Substitutions in a nanobody against an anti-sigma factor antagonist from Bacillota

The target is an anti-sigma factor antagonist from Bacillota, and the sequence may be one domain of it.

Target sequence: MSFQIEKFIEDKKVRIVPVGDLDIVNSKGFKDEVLKLMDENQEILIDGEKLDYMDSTGLGVLISLYKKAKSTNSKLRLTKLKPNIYKLLDITGLNNVFEII
Starting nanobody, numbered sequentially along the chain: QVQLVESGGGSVQAGGSLRLSCAASGSISSFMAMGWFRQAPGKEREGVAALLVGVELPYYADSVKGRFTVSLDNAKNTVYLQMNSLKPEDTALYYCAAGSTFSINPLPPETYDYWGQGTQVTVSA

Co-folded model of the target and the binder:
Amino acid sequence: MSFQIEKFIEDKKVRIVPVGDLDIVNSKGFKDEVLKLMDENQEILIDGEKLDYMDSTGLGVLISLYKKAKSTNSKLRLTKLKPNIYKLLDITGLNNVFEII
Amino acid sequence: QVQLVESGGGSVQAGGSLRLSCAASGSISSFMAMGWFRQAPGKEREGVAALLVGVELPYYADSVKGRFTVSLDNAKNTVYLQMNSLKPEDTALYYCAAGSTFSINPLPPETYDYWGQGTQVTVSA
Repeated sequence: MSFQIEKFIEDKKVRIVPVGDLDIVNSKGFKDEVLKLMDENQEILIDGEKLDYMDSTGLGVLISLYKKAKSTNSKLRLTKLKPNIYKLLDITGLNNVFEII
Repeated sequence: QVQLVESGGGSVQAGGSLRLSCAASGSISSFMAMGWFRQAPGKEREGVAALLVGVELPYYADSVKGRFTVSLDNAKNTVYLQMNSLKPEDTALYYCAAGSTFSINPLPPETYDYWGQGTQVTVSA
């Protein structure tokens, strides 16, 4: 089934729930949507509870979001990453870059 | 359009050190990676060290780990390669490269879009 993004916004905080697979097909759309939300919010939480798969394209998106957060002095955190997603961050060394709660 | 210009090459005796610089003509913040490559006569170009831009995560070829350090100065749009404990086997033409494509292993050259002209490093026994 198709990729979806669930969003929960309160005050200047947003929890973003990607649903499905983050790959070359939907990574640009996901990036563009989250970048817009980051323009209007100070705290961004990406909730991986429904994120089933991510490839290198998806990792590239996460890096782009990190760079945006750093440039705007906003907070980007990841949570509820499934084992396969966490393993991808671990083998690339990115688990030491992102704030995972 | 980005131009990359390497400098700092030269001749040195084994055990010596050199610091290479790669100046970019535009902002490097839009790239995913910048890397250093080398090519000896009659051999294929190989990745030496690379950096994921923005997160400053370095990668090194096994042959240079512990001896070479890649770093970035965002204010100067410049990437450096500090080469210590140089060996004759390090003799090569060294290239700087930049790319917009993320790769889990950024050492292979295939994902890099922009290349410098290279700077010669010669290490005598």

Every structure and every effect on binding described here comes from a prediction model, not from a laboratory test, so whether any of these designs really binds is unknown.

1. The first design carried I104L, in CDR3. By the score it was level with the start, so the working design stayed as it was. I104 had rested against the target's S56, L59 and T92; L104 was modelled against S56 and L88 instead. Leucine and isoleucine are equally greasy and the same size, which probably explains why exchanging one set of neighbours for another cost nothing.

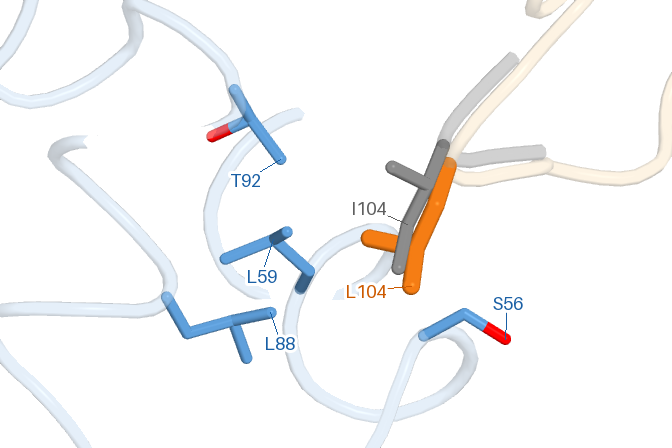
Close-up of I104L, with the old side chain gray, the new one orange and the target's S56, L59, L88 and T92 blue. These views use one predicted model apiece and draw its polar contacts as dashes; a bond that most other predictions lack is treated as absent in the text.

2. G54Q/F102G changed CDR2 and CDR3 together. This design was inferior by the score, and the working design was kept. G54 had made only slight contact with the target's Y66, K67 and K70, while F102 lay against S56, L59, G60 and I63. The model could not place the variant reliably, so its new contacts are unknown. Glycine has no side chain to cover that patch, a likely reason for the drop, though the pair was never separated.

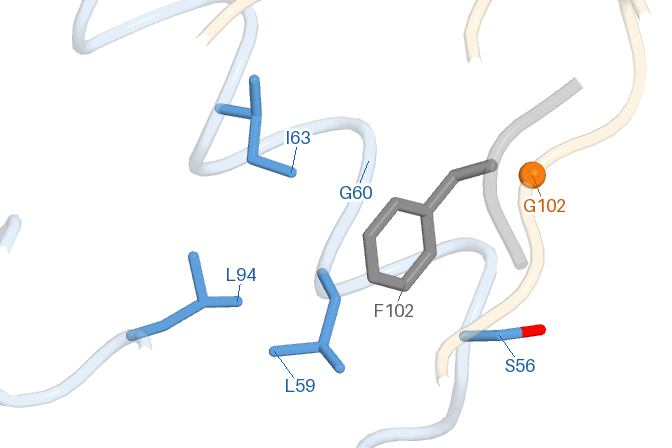
Close-up of F102G, with the target's S56, L59, G60, I63 and L94 drawn.

3. T101D/F102M, two neighbours in CDR3, came next. The pair was superior by the score and became the working design. M102 covered the same target residues as F102 had: S56, L59, G60 and I63. Residue 101 had no steady contact with the target before or after. Elsewhere, the binder's V55 gained the target's I63, and I104 gained L88 while losing S56. Methionine is nonpolar, like phenylalanine, so it plausibly suits the same surface, but the contacts don't show which substitution brought the gain.

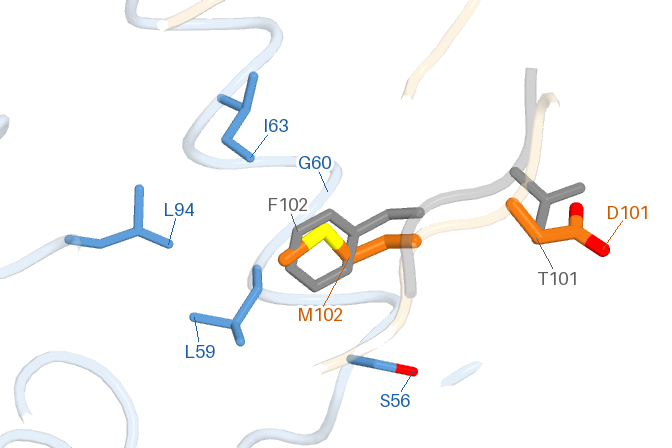
Close-up of F102M and T101D, with the target's S56, L59, G60, I63 and L94 drawn.

4. L52F/Y59S altered two CDR2 positions. It was far inferior by the score, and the working design was retained. L52 had only brushed the target's I63, whereas the side chain of Y59 hydrogen-bonded to the backbone of T92. No dependable pose came back for the variant. Serine keeps a hydroxyl but is much smaller than tyrosine, so it may not have reached T92; the part played by F52 can't be separated out.

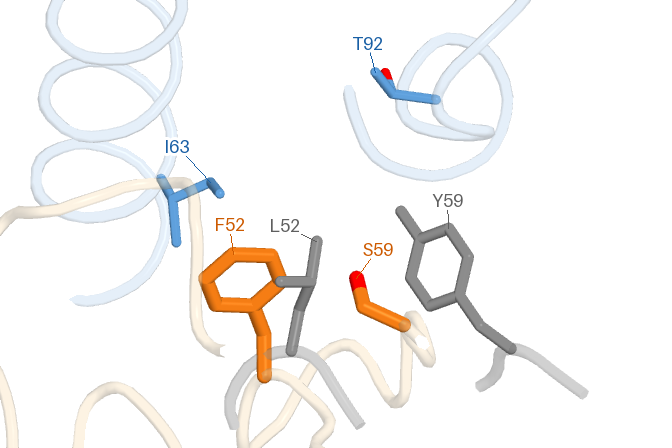
Close-up of L52F and Y59S, with the target's I63 and T92 drawn.

5. M32F/Y59S paired a CDR1 change with the same serine. Affinity was expected to fall sharply, and the design was not carried forward. M32 had been in contact with the target's I63, and Y59 had held the backbone of T92. The variant's placement was too uncertain to read. Loss of the tyrosine is again a reasonable suspect, but F32 was never tested without a second change.

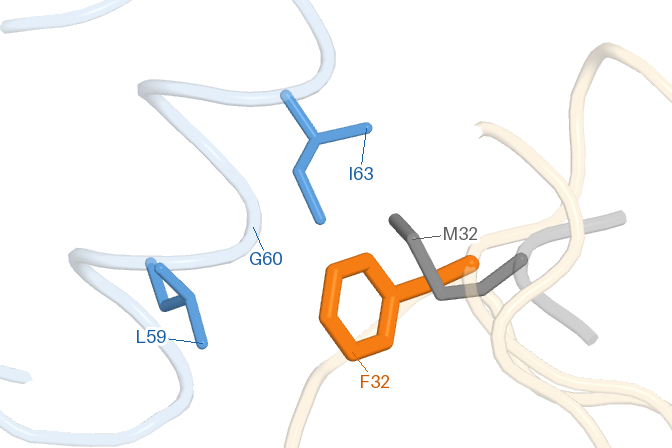
Close-up of M32F, with the target's L59, G60 and I63 drawn.

6. L57D/I104V joined a CDR2 change to one in CDR3. The result was far inferior by the score, leaving the working design in place. L57 had lain against the target's G93 and L94, and I104 against L88, I91 and T92. What replaced those contacts could not be modelled with confidence. Aspartate puts a negative charge where a greasy side chain had been, probably the harsher of the two changes, though the design doesn't prove it.

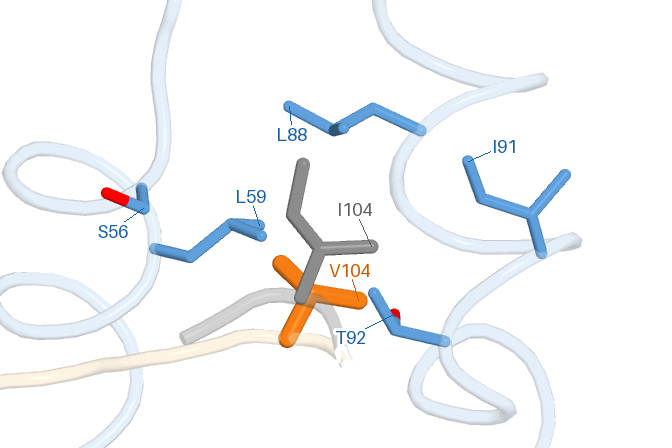
Close-up of I104V, the variant laid onto the earlier design's pose, with the target's S56, L59, L88, I91 and T92 drawn.

7. V55L was made alone, in CDR2. Even so, it was expected to reduce affinity by a large margin, and the working design did not change. V55 had been touching the target's I63, Y66 and V97; the pose of L55 was not reliable enough to describe. Both residues are nonpolar, so polarity is not the issue. Leucine is larger, and the space here may be too tight for it.

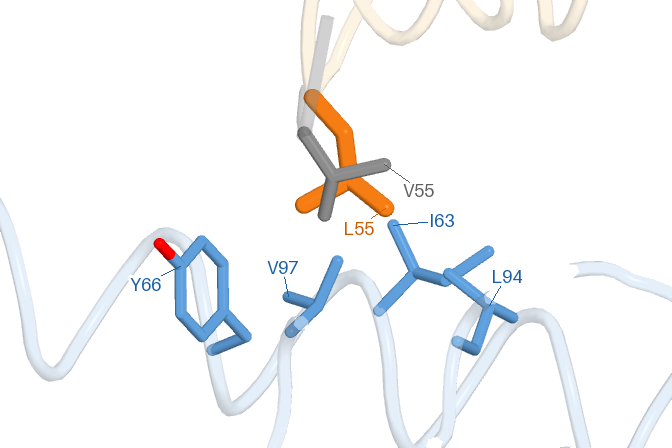
Close-up of V55L, with the target's I63, Y66, L94 and V97 drawn.

8. L52R/M102Y changed CDR2 and CDR3. By the score it was far inferior, and the working design was kept. L52 had made a slight contact with the target's I63, and M102 had covered S56, L59, G60 and I63. The variant's own contacts remained unresolved. Arginine brings a charge and tyrosine a hydroxyl towards a largely nonpolar surface, which may be the trouble, but the two effects were not isolated.

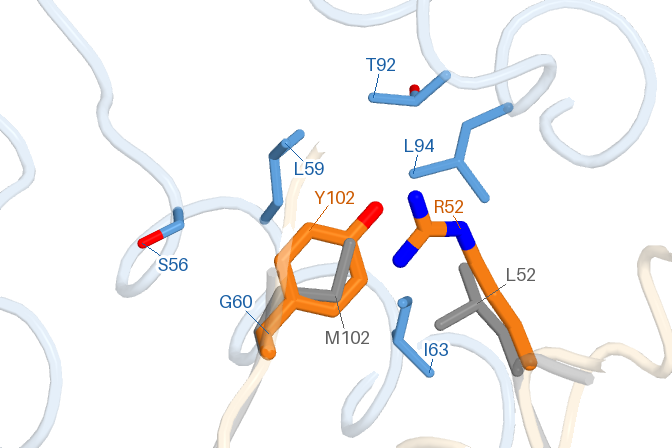
Close-up of M102Y and L52R, with the target's S56, L59, G60, I63, T92 and L94 drawn.

9. L57M/Y59E, both in CDR2, followed. A large loss of affinity was predicted, so the substitutions were dropped. L57 had been resting on the target's G93 and L94, with Y59 hydrogen-bonded to the backbone of T92. The model gave no trustworthy view of the replacements. Methionine is still nonpolar, while glutamate swaps an aromatic ring for a negative charge, so E59 seems the likelier cause.

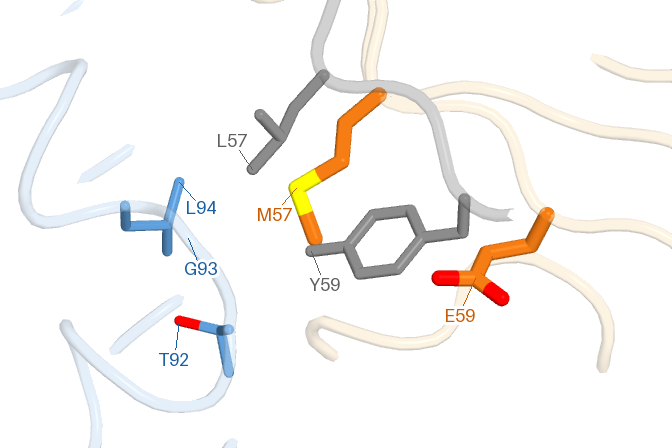
Close-up of L57M and Y59E, with the target's T92, G93 and L94 drawn.

10. M32L/Y59T combined CDR1 and CDR2. Far inferior by the score, it left the working design untouched. M32 had met the target's I63, and Y59 the backbone of T92. Where the new side chains would sit stayed unclear. Threonine, like serine, has a hydroxyl on a much smaller side chain, which would fit a lost hydrogen bond; L32 can't be judged from this pair.

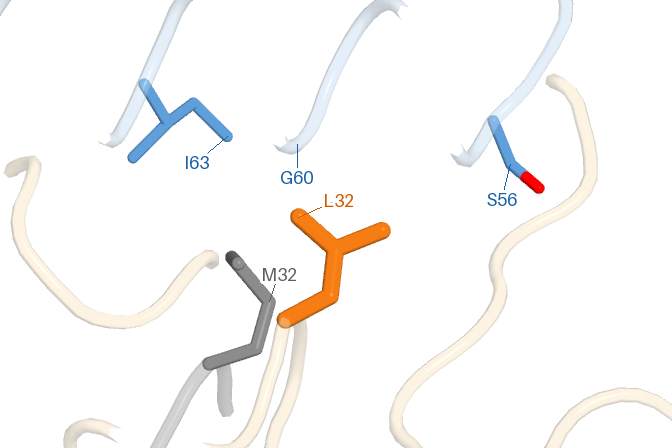
Close-up of M32L, with the target's S56, G60 and I63 drawn.

11. S29F/L57T also spanned CDR1 and CDR2. It was inferior by the score, though not drastically, and was not adopted. The backbone of S29 had hydrogen-bonded to the target's K67, and L57 had lain against G93 and L94. The variant could not be positioned with confidence. Threonine is smaller and more polar than leucine, so weaker cover of L94 is plausible, with the share due to F29 unknown.

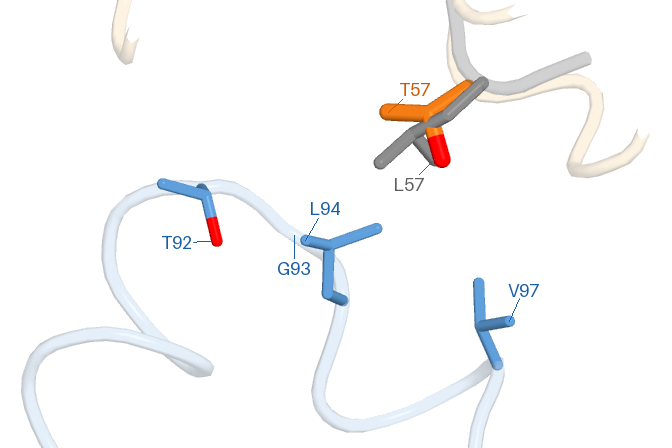
Close-up of L57T, with the target's T92, G93, L94 and V97 drawn.

12. M32F/I104P changed CDR1 and CDR3. The prediction was a large drop in affinity, and the working design stood. M32 had touched the target's I63, while I104 had sat against L88, I91 and T92. Neither new residue could be placed dependably. Proline is smaller than isoleucine and would probably cover those three residues less well, but F32 may have contributed too.

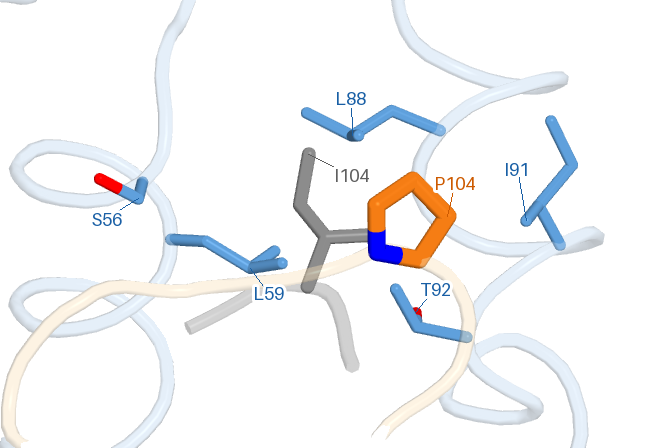
Close-up of I104P, with the target's S56, L59, L88, I91 and T92 drawn.

13. G54S/M102K was far inferior by the score, and neither substitution was kept. G54, in CDR2, had lightly touched the target's I63, Y66 and K67; M102, in CDR3, had covered S56, L59, G60 and I63. The variant's pose was again unreliable. Lysine would bring a positive charge to a mostly nonpolar patch, a likely handicap, although S54 was changed at the same time.

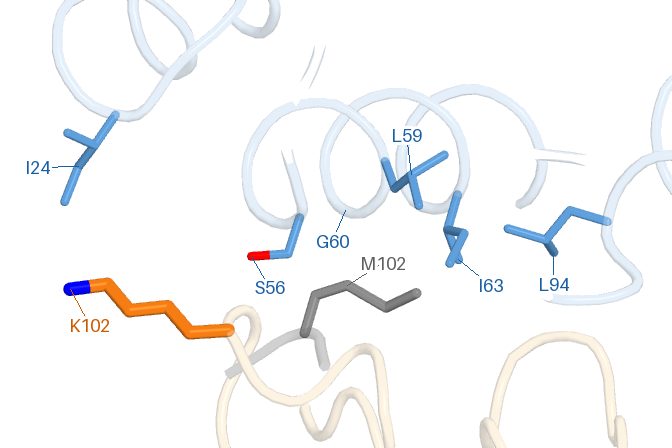
Close-up of M102K, with the target's I24, S56, L59, G60, I63 and L94 drawn.

14. S29E/S100K placed one charged residue in CDR1 and another in CDR3. The pair was expected to enhance affinity and became the working design. The backbone of residue 29 hydrogen-bonded to the target's K67 both before and after, and residue 100 had no steady target contact in either design. The contacts therefore don't explain the gain. The negative charge of E29 near the positive K67 may help, but K100 can't be ruled out as the source.

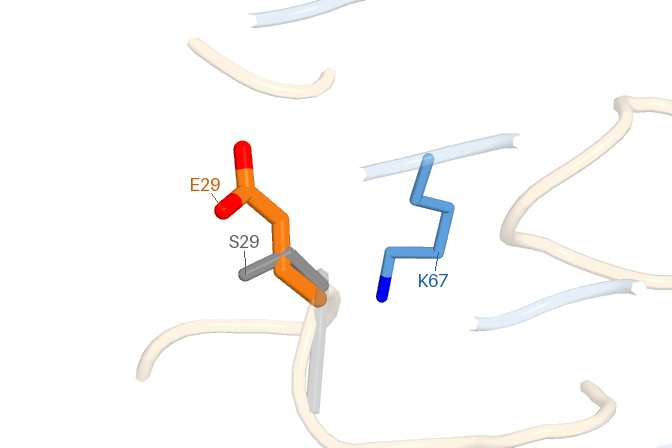
Close-up of S29E, with the target's K67 drawn.

15. V55T, a lone CDR2 substitution, ranked about even with the working design, which was therefore left unchanged. T55 kept the contacts with the target's Y66 and V97 but lost the one with I63. In the same model, the backbones of the binder's F31 and V53 gained hydrogen bonds to K67. Threonine is close to valine in size though more polar, so similar bulk may be what let it pass.

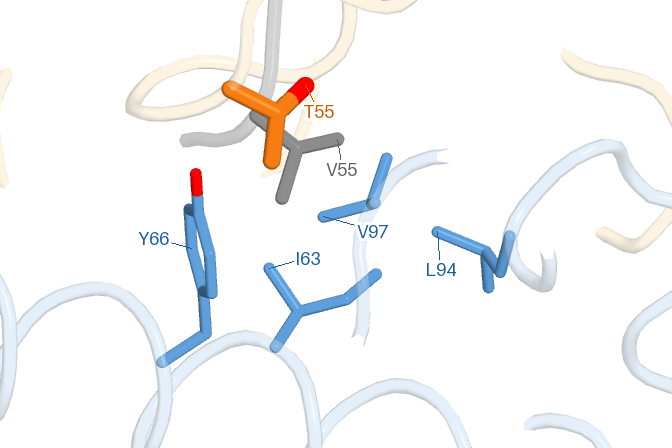
Close-up of V55T, with the target's I63, Y66, L94 and V97 drawn.

16. V55R/Y59S put two changes into CDR2. It was far inferior by the score, and the working design remained. V55 had been in contact with the target's I63, Y66 and V97, and Y59 had hydrogen-bonded to the backbone of T92. No firm pose was available for the variant. Arginine is both much larger than valine and charged, so it probably fits poorly here, while S59 may have added to the loss.

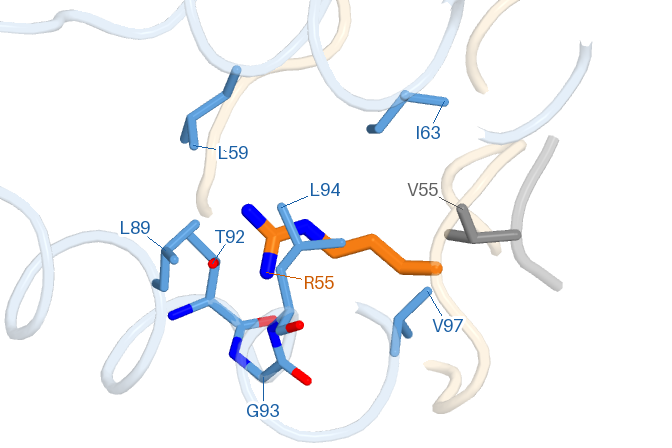
Close-up of V55R, the variant laid onto the earlier design's pose, with the target's L59, I63, L89, T92, G93, L94 and V97 drawn.

17. G54A was tested by itself, in CDR2. It was superior by the score and was taken into the working design. G54 had only grazed the target's I63, Y66 and K67; A54 made a firmer contact with K67, while the neighbouring V55 lost its contact with I63. Alanine adds just one methyl group, and that small extra surface against K67 is a plausible source of the gain.

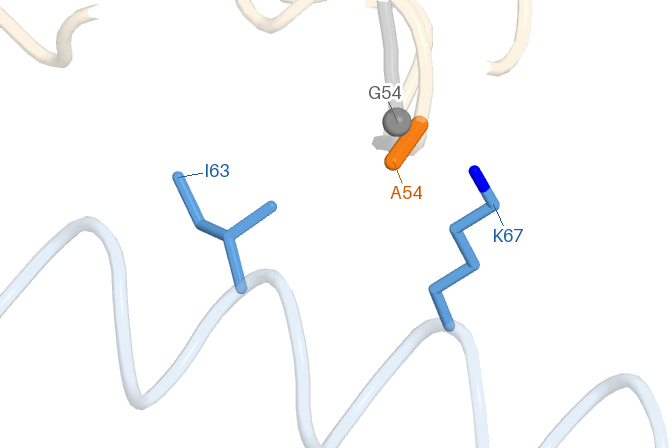
Close-up of G54A, with the target's I63 and K67 drawn.

The best design overall was this last one, which carries S29E/G54A/S100K/T101D/F102M relative to the start. It was far superior to the starting nanobody by the score, and the model was moderately confident in its interface.

Final nanobody: QVQLVESGGGSVQAGGSLRLSCAASGSIESFMAMGWFRQAPGKEREGVAALLVAVELPYYADSVKGRFTVSLDNAKNTVYLQMNSLKPEDTALYYCAAGKDMSINPLPPETYDYWGQGTQVTVSA

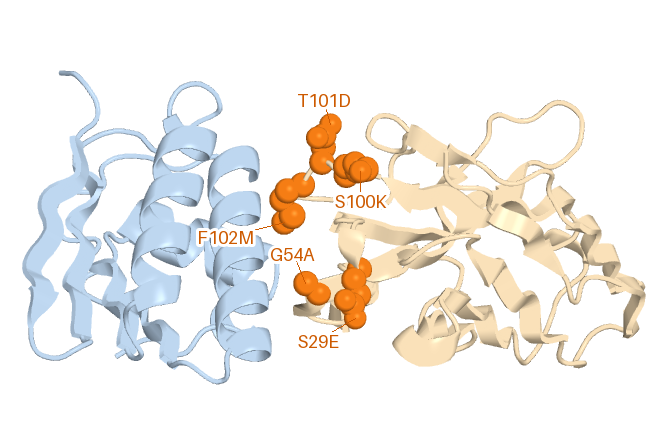
The whole final complex, with the target pale blue, the binder pale orange and the side chains that differ from the start shown as orange spheres.

What this target wants from a binder, as far as the predictions go, is a mostly nonpolar surface with a few well-placed polar contacts. At 102, they favor methionine or phenylalanine against the target's S56, L59, G60 and I63; glycine, tyrosine and lysine all appeared in losing pairs. At 104, isoleucine or leucine is favored near L88 and T92, while valine and proline failed only in company. Position 57 seems to want leucine against G93 and L94, since aspartate, methionine and threonine each came with a loss, though never alone.

Position 55 calls for a compact side chain beside Y66 and V97. Valine and threonine ranked alike, leucine alone was far worse, and arginine failed alongside Y59S. Tyrosine at 59 looks worth keeping for its hydrogen bond to the backbone of T92: every design with serine, threonine or glutamate there fell far behind, but always with a second change. Methionine at 32 and leucine at 52 are also the safer choices, on equally mixed evidence.

Near K67, alanine at 54 is the clearest gain, having been tested alone, while the larger glutamine and serine appeared only in losing pairs. Glutamate at 29 is favored together with K100, and phenylalanine at 29 is best avoided, with the same caution about pairs. Overall, the predictions favor keeping the nonpolar contacts, avoiding charge within them and adding bulk only in small steps.